The starting design is a 92-residue minibinder with three helices, and the model cannot place it on its target with any confidence. That target is a bacterial rhodanese-like domain-containing protein.

Target sequence: MNAIEFFEAKMQCTISPMDCMSEMKKKPDAYVVVDVRNAPAHIRKEKIQGALEIAQIDLEANLDKLDKDKTIIVYCWETWCNLAAKSAVTLINNGYNVKELGGGIAAWNTLNLPTEQL

Starting design: GSGDDGSSLDELERLLDEMERDMEDMFDDALKRVKNKEEVRQMRREFRAKVRRFRRMLSSADPELAQRIKTMMLSFYDEAVNDVQEILRRNG

The predicted pose of the binder on its target:
Amino acid sequence: MNAIEFFEAKMQCTISPMDCMSEMKKKPDAYVVVDVRNAPAHIRKEKIQGALEIAQIDLEANLDKLDKDKTIIVYCWETWCNLAAKSAVTLINNGYNVKELGGGIAAWNTLNLPTEQL
Amino acid sequence: GSGDDGSSLDELERLLDEMERDMEDMFDDALKRVKNKEEVRQMRREFRAKVRRFRRMLSSADPELAQRIKTMMLSFYDEAVNDVQEILRRNG
Repeated sequence: MNAIEFFEAKMQCTISPMDCMSEMKKKPDAYVVVDVRNAPAHIRKEKIQGALEIAQIDLEANLDKLDKDKTIIVYCWETWCNLAAKSAVTLINNGYNVKELGGGIAAWNTLNLPTEQL
Repeated sequence: GSGDDGSSLDELERLLDEMERDMEDMFDDALKRVKNKEEVRQMRREFRAKVRRFRRMLSSADPELAQRIKTMMLSFYDEAVNDVQEILRRNG
């Protein structure tokens, strides 16, 4: 894979928090956001508003909670958390359309976008 | 009331303590279940070293830096949980 192909794939496989909010407002039934953090609720403290909670380690066992007609937007803590990418690989191998939320919940919080307390 | 920075650092230290307890319990459980105990022992050593590093970073952090360190701690913790659970699934 050359550098152009890598950066094109990055743009197609990721979505910014602002674009995520915009797309969910435009097409609320086309997307589902999934919190793939493995940490328990008392450590996570909050999640992105409306997100399904399916820990990365349990994802393959819970595919029945996800609709293949929707784009699945997975997120972890922040850019260095590879669990979102690991989750995306799992979902793609099982036939889902997936994007990673760029910057995870940290970027979401930096922009003061809506969350739910856990 | 002006000790809020100290109180905020106390909250981060309590978070680290909580994460350490959770992970040490997971390491203890994993060591009981797996055949290859050295893989788990290596993970535990790496986890403990990272926690020590986070505590040193927090000891001199202003509030903005402390918040960024907290995010890195949470990301590291979550990947450590995943790594231990994957070992258990491979060896269970």

All structures here are computed, and each change in binding is a structure prediction model's rating of the interface, not a measurement. Every round makes substitutions in the binder and compares the result with the working design, the best one up to that point.

## Round 1: Two acidic residues

What happens with E18->D in helix 1 and D78->E in helix 3? Computed binding goes down, and the starting design remains the working design. Both substitutions keep a negative charge, with one side chain shortened by a carbon and the other lengthened. The pose is uncertain before and after, so contacts cannot explain the drop.

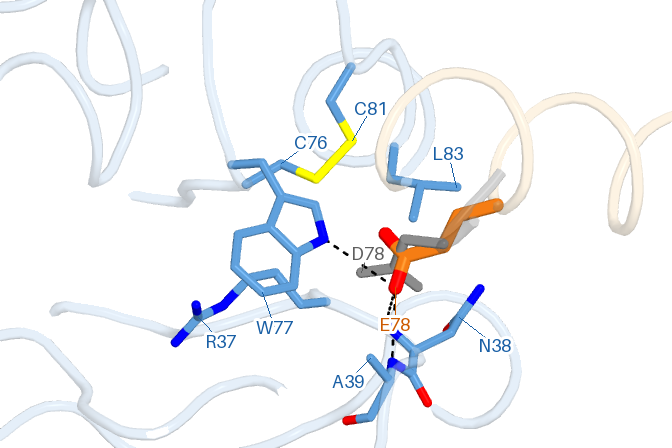
D78->E is shown near target R37, N38, A39 and W77, with the old side chain gray, the new one orange and target residues blue. These views use one predicted model apiece and draw its polar contacts as dashes; the discussion ignores those that don't recur across predictions.

## Round 2: Positions 72 and 75

How do M72->V and S75->W fare in helix 3? The pair is predicted to weaken binding and is set aside. A flexible methionine becomes a short, branched valine, while a small serine becomes a bulky tryptophan. The binder still has no dependable placement, and neither substitution can be singled out.

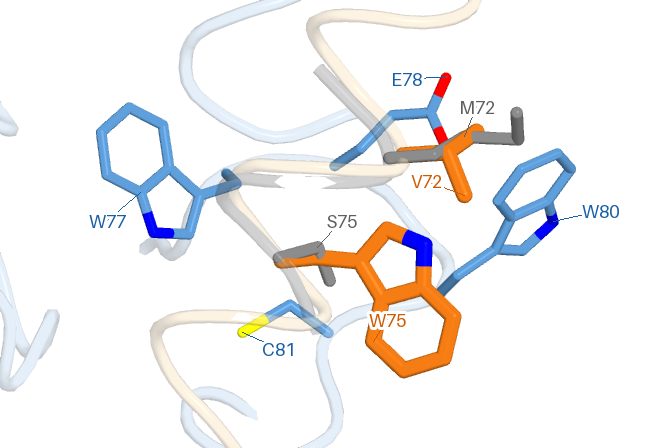
M72->V and S75->W are shown with target W77, E78, W80 and C81.

## Round 3: Charges on helix 1

What follows from D10->R and D25->R? Computed binding stays about level, and the working design is unchanged. Two negative side chains on helix 1 become positive, a considerable shift in net charge, yet the model is still unsure where the binder belongs.

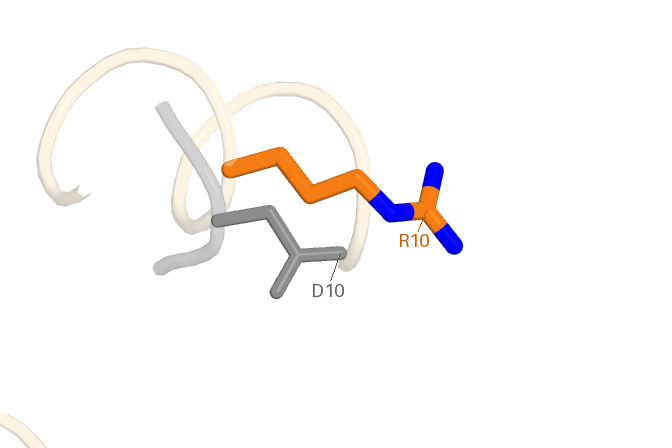
D10->R is shown, with no target residue near enough to draw.

## Round 4: Leucine at 78

What does D78->L do on its own? It is computed to be unfavorable and is dropped. Leucine resembles aspartate in shape but has no charge and cannot hydrogen bond through its side chain. This helix 3 position may prefer a polar group, though there is no reliable pose to support that inference.

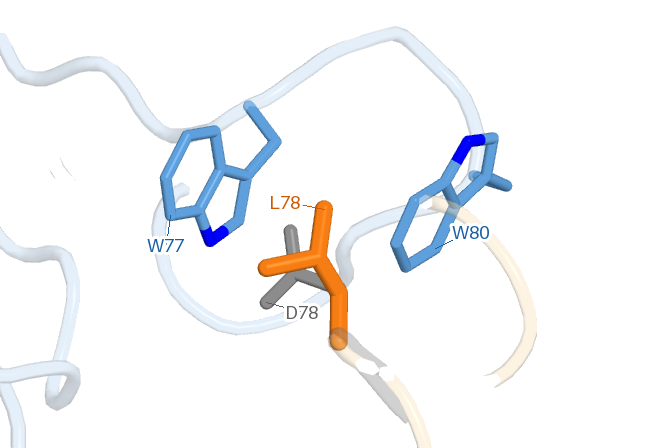
D78->L is shown with target W77 and W80, with the old binder laid onto the new pose.

## Round 5: Proline and glycine

How does the design respond to Y77->P and Q85->G? The variant is inferior by the score and is not kept. Proline lacks the backbone NH that a helix uses for hydrogen bonding, and glycine makes the chain more flexible, so both could destabilize helix 3. With the pose still unresolved, this explanation rests on general chemistry alone.

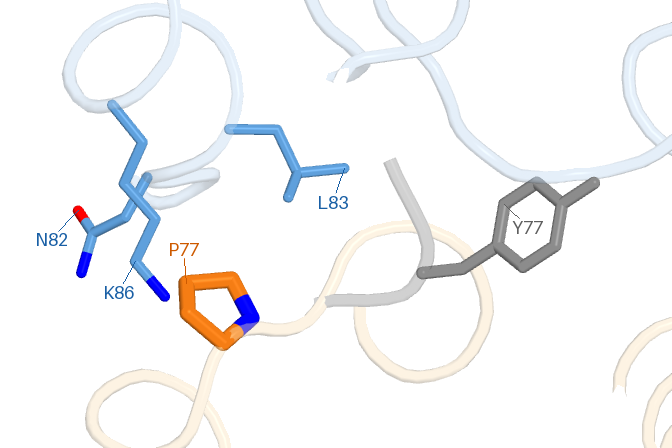
Y77->P is shown with target N82, L83 and K86, with the old binder laid onto the new pose.

## Round 6: Serine at 82

What is the effect of N82->S in helix 3? Computed binding goes up, and this variant becomes the working design. The binder now settles into a confident pose, in which its S82 hydrogen bonds to target Q56 and K86.

Because the substitution comes alone, it can take the credit. Serine is shorter than asparagine and can both donate and accept hydrogen bonds. It plausibly lets helix 3 lie close to the target while satisfying these two polar side chains.

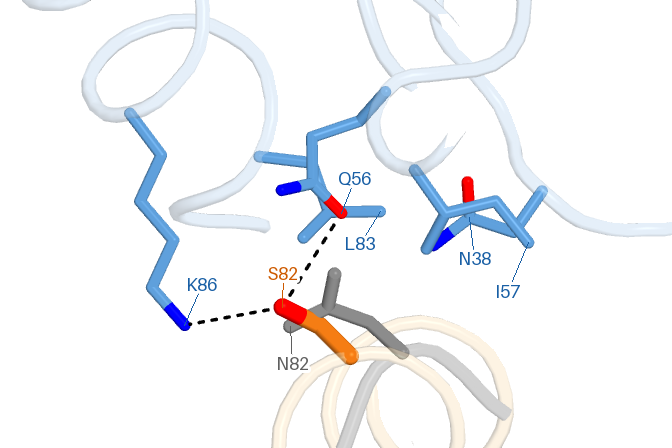
N82->S is shown with target N38, Q56, I57, L83 and K86.

## Round 7: Positions 32 and 42

What comes of K32->R in helix 1 and Q42->E in helix 2? Predicted binding is essentially unchanged, and neither is adopted. The first keeps a positive charge and the second adds a negative one. Neither position makes lasting contact with the target before or after, which fits the flat result.

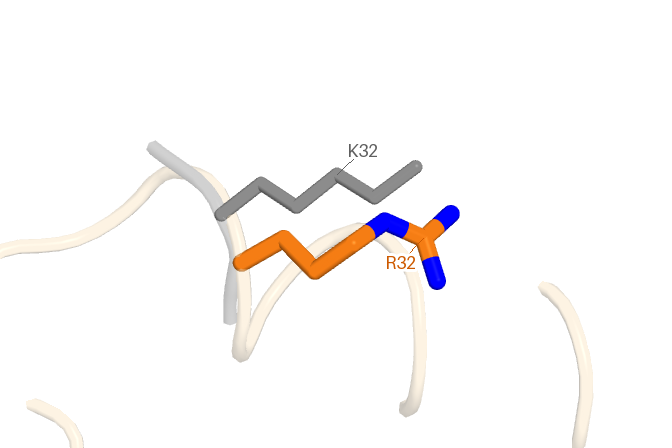
K32->R is shown, with no target residue within drawing range.

## Round 8: Positions 82 and 85

How do S82->L and Q85->W perform in helix 3? They are expected to reduce affinity sharply and are discarded. In the working design, S82 hydrogen bonds to target Q56 and K86, and Q85 rests against target I57. With the substitutions, the confident pose disappears.

Leucine cannot make serine's side-chain hydrogen bonds, and its bulk may keep the helix from approaching closely. That reading agrees with round 6, but the large tryptophan at 85 could also be responsible.

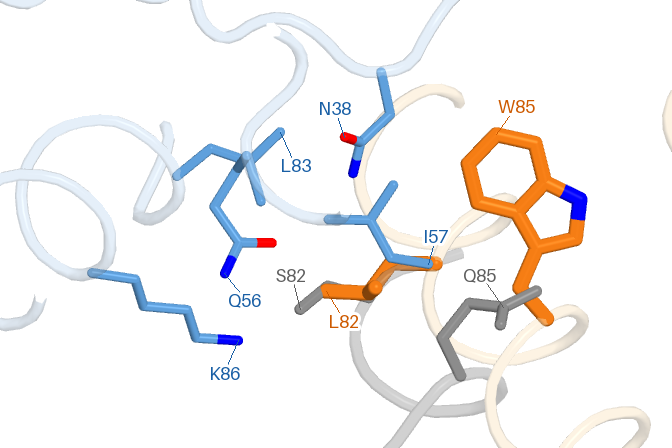
S82->L and Q85->W are shown with target N38, Q56, I57, L83 and K86.

## Round 9: Positions 11 and 18

What do E11->D and E18->Q do in helix 1? The variant is about equal by the score, so the working design stands. Binder E11 only grazes target K45, and the shorter aspartate has no consistent contact. Binder E18 hydrogen bonds to target H42, whereas glutamine just brushes it. Losing that bond at little apparent cost suggests that it is a minor part of the interface.

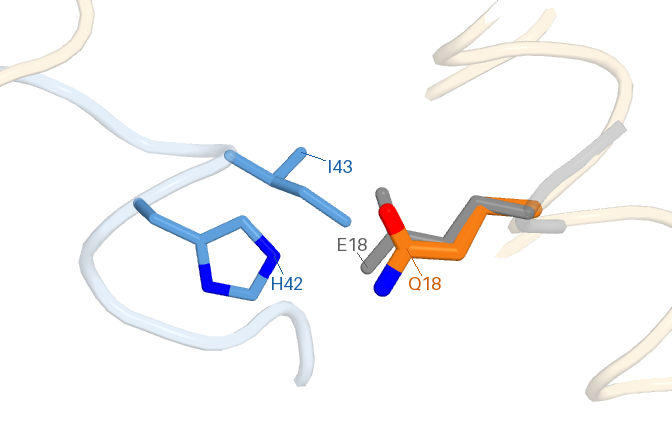
E18->Q is shown with target H42 and I43.

## Round 10: Positions 78 and 79

What happens with D78->K and E79->N in helix 3? Computed binding goes down steeply, and the pair is rejected. Binder D78 is closely engaged in the working design. It hydrogen bonds to target W77 and to the backbone of target N38 and A39, bonds to N38 through its own backbone, and lies against N38 and target L83. Binder E79 hydrogen bonds to the backbone of target N82 and contacts target N82 and L83.

The variant has no reliable pose. A long, positive lysine probably fits poorly where a short side chain accepts hydrogen bonds from the target's loops, although the share due to E79->N is unknown.

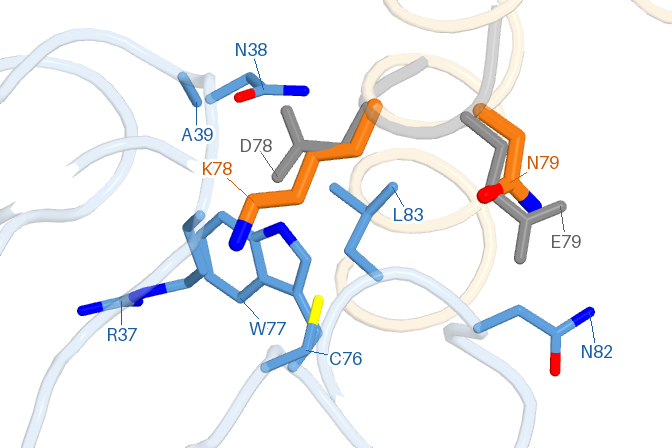
D78->K and E79->N are shown with target N38, A39, W77, N82 and L83, with the variant laid onto the earlier design's pose.

## Round 11: Positions 72 and 85

How do M72->R and Q85->H fare in helix 3? Together they are predicted to strengthen binding, and both enter the working design. The partners stay the same: arginine lies against target W80 as methionine does, and histidine takes over glutamine's contact with target I57. Nearby, binder S75 gains a contact with target E78.

Arginine's flat, positive tip can interact favorably with a tryptophan ring, and histidine offers isoleucine a compact ring to lean on. Either could account for the gain.

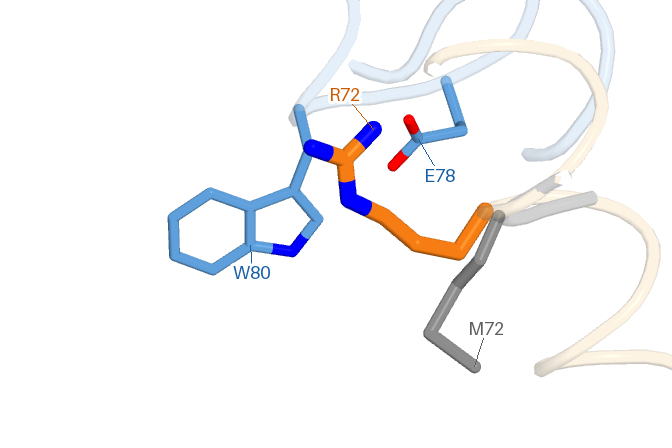
M72->R is shown with target E78 and W80.

## Round 12: Positions 78 and 81

What is the result of D78->S and V81->I in helix 3? The variant is superior by the score and becomes the working design. Serine preserves the hydrogen bonds to target N38 and W77, while giving up aspartate's bond to the backbone of target A39 and its packing against target R37, A39, W77 and L83. Isoleucine keeps valine's contact with N38 and also reaches target I57. Elsewhere, binder E18 gains packing against target H42, and binder E79 against target C81.

A negative charge at 78 is therefore dispensable in this setting. Since glutamate, leucine and lysine all appear in variants with lower computed binding, the position seems to suit a short, polar side chain. The gain itself may come from isoleucine's added nonpolar contact, but the two substitutions are not tested apart.

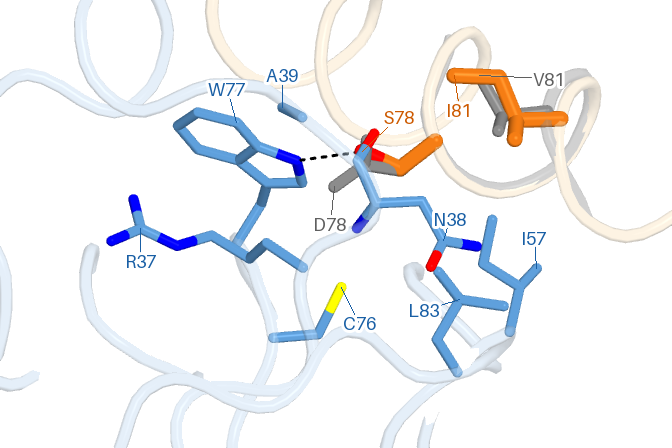
D78->S and V81->I are shown with target R37, N38, A39, I57, W77 and L83.

## Round 13: Positions 31, 75 and 79

What follows from L31->M in helix 1, with S75->T and E79->S in helix 3? The combination is expected to enhance affinity, and all three are carried forward. Position 31 has no regular target contact with either side chain. Threonine at 75 retains the hydrogen bond to target E78 and the contact with target C81, but loses serine's packing against target W77 and E78.

At 79, glutamate touches target C81, N82 and L83 and bonds to the backbone of N82, while serine only skims L83. A salt bridge between binder D83 and target K86 is lost as well. The contacts thin out, so they do not explain the improvement.

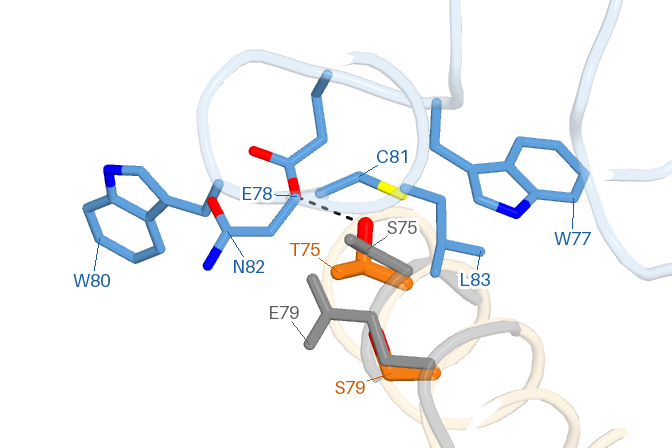
S75->T and E79->S are shown with target W77, E78, W80, C81, N82 and L83.

## Round 14: Positions 71, 72 and 75

How do T71->L, R72->L and T75->S perform in helix 3? The set is computed to be unfavorable and is left behind. At 71, threonine's contact with target E78 gives way to a leucine contact with target A106. Leucine at 72 still meets target W80, and serine at 75 keeps threonine's hydrogen bond to target E78 and its contact with target C81.

The loss of arginine's charge and reach beside W80 is one possible cause, but three simultaneous substitutions leave the question open.

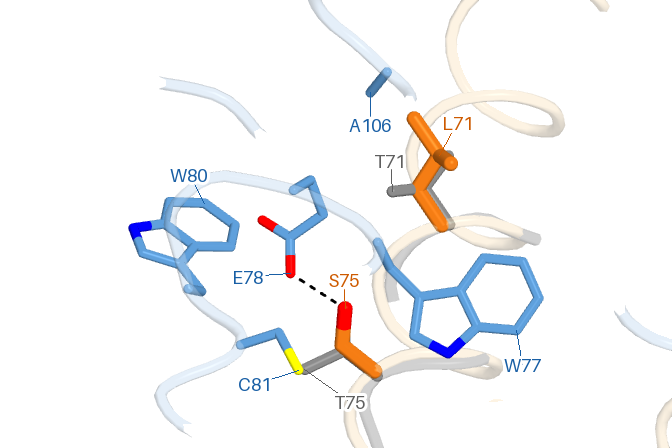
T71->L and T75->S are shown with target W77, E78, W80, C81 and A106.

## Round 15: Positions 74 and 85

What do L74->M and H85->Y do in helix 3? Computed binding goes down by a wide margin, and neither is kept. Methionine preserves leucine's packing and backbone hydrogen bond with target W77, and adds a contact with target I43. Tyrosine sits against target I57, as histidine does.

These contacts give no clear reason for so large a fall. Both tyrosine here and tryptophan in round 8 occur in variants that fare much worse, hinting that position 85 has limited room, but neither is tested alone.

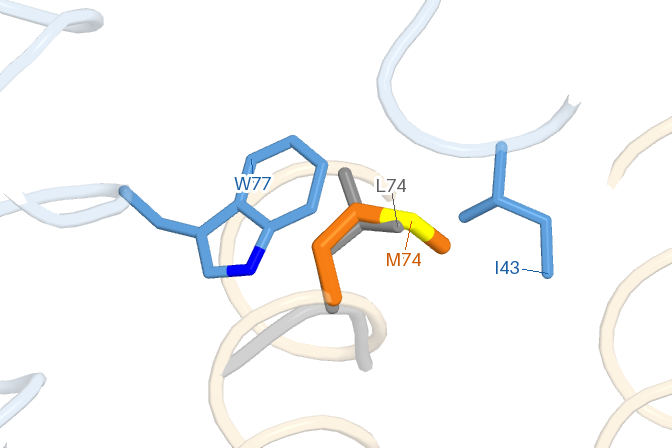
L74->M is shown with target I43 and W77.

## Round 16: Methionine at 79

What is the effect of S79->M in helix 3? Computed binding hardly moves, and serine stays. Methionine extends across target C81, N82 and L83, where serine makes only a glancing contact with L83. Together with round 13, this suggests that covering more of this patch adds little.

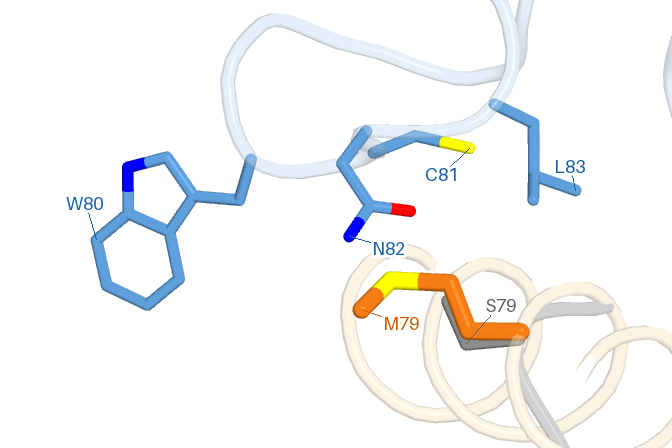
S79->M is shown with target W80, C81, N82 and L83.

## Round 17: Isoleucine at 72

What does R72->I do in helix 3? It is predicted to weaken binding greatly, so arginine is retained. Both side chains touch target W80, which means that contact alone cannot account for the difference.

Isoleucine is shorter, uncharged and branched close to the backbone, and it probably cannot lie along the tryptophan ring as arginine can. Valine and leucine at this position also occur in variants with lower computed binding, while the unbranched methionine supports a confident pose. Length and flexibility may matter here along with charge.

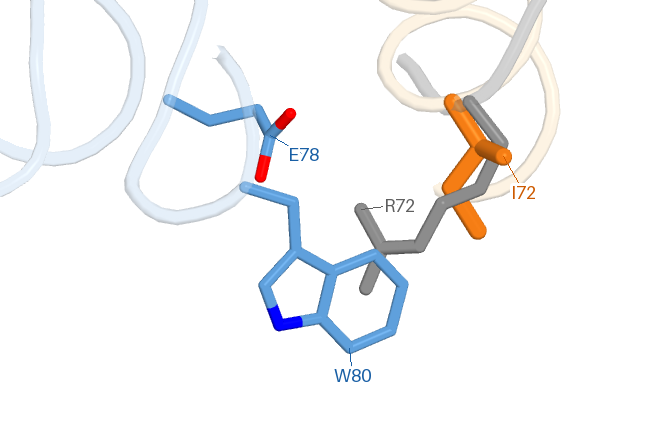
R72->I is shown with target E78 and W80.

## What this target wants

The best design overall is the one from round 13. It has a confidently modelled interface and is far superior to the start by the score, carrying L31->M, M72->R, S75->T, D78->S, E79->S, V81->I, N82->S and Q85->H.

Final design: GSGDDGSSLDELERLLDEMERDMEDMFDDAMKRVKNKEEVRQMRREFRAKVRRFRRMLSSADPELAQRIKTRMLTFYSSAISDVHEILRRNG

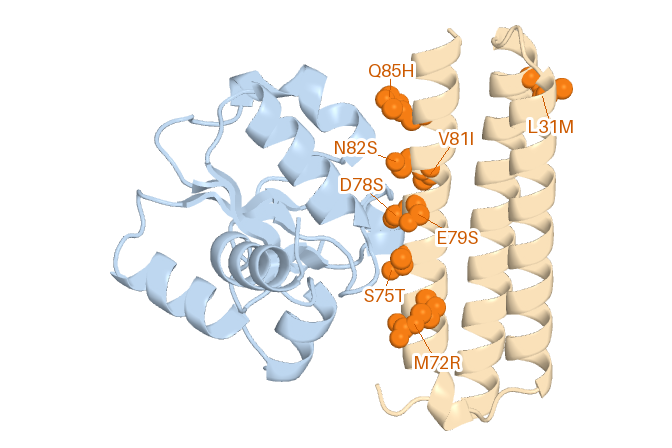
The whole final complex is shown with the target pale blue, the binder pale orange and the side chains that differ from the start as orange spheres.

The predictions favor a binder that lays helix 3 across the target's loops and the helical residues beside them. The best-supported choices, each tested by a single substitution, are serine at binder position 82, bonding to target Q56 and K86, and arginine at 72, against target W80. Evidence from combined substitutions favors a short polar residue at 78 for target N38 and W77, a small hydroxyl-bearing residue at 75 for target E78, and isoleucine at 81 and histidine at 85 beside target I57.

Around these, binder L74 meets target W77, binder T71 meets target E78, and binder Y77 covers target A39, P40 and I43. Helix 1 adds L15 against target I43 and E18 against target H42, though the hydrogen bond from E18 appears dispensable. Position 79 accepts serine or methionine about equally, and the charge changes tried away from the interface make little computed difference.

The predictions argue against branched nonpolar residues at 72 and long or nonpolar ones at 78. Less certainly, they disfavor bulk at 75 and 82, large aromatic rings at 85, and proline or glycine within helix 3. Extra contacts alone do not reliably raise predicted binding to this target.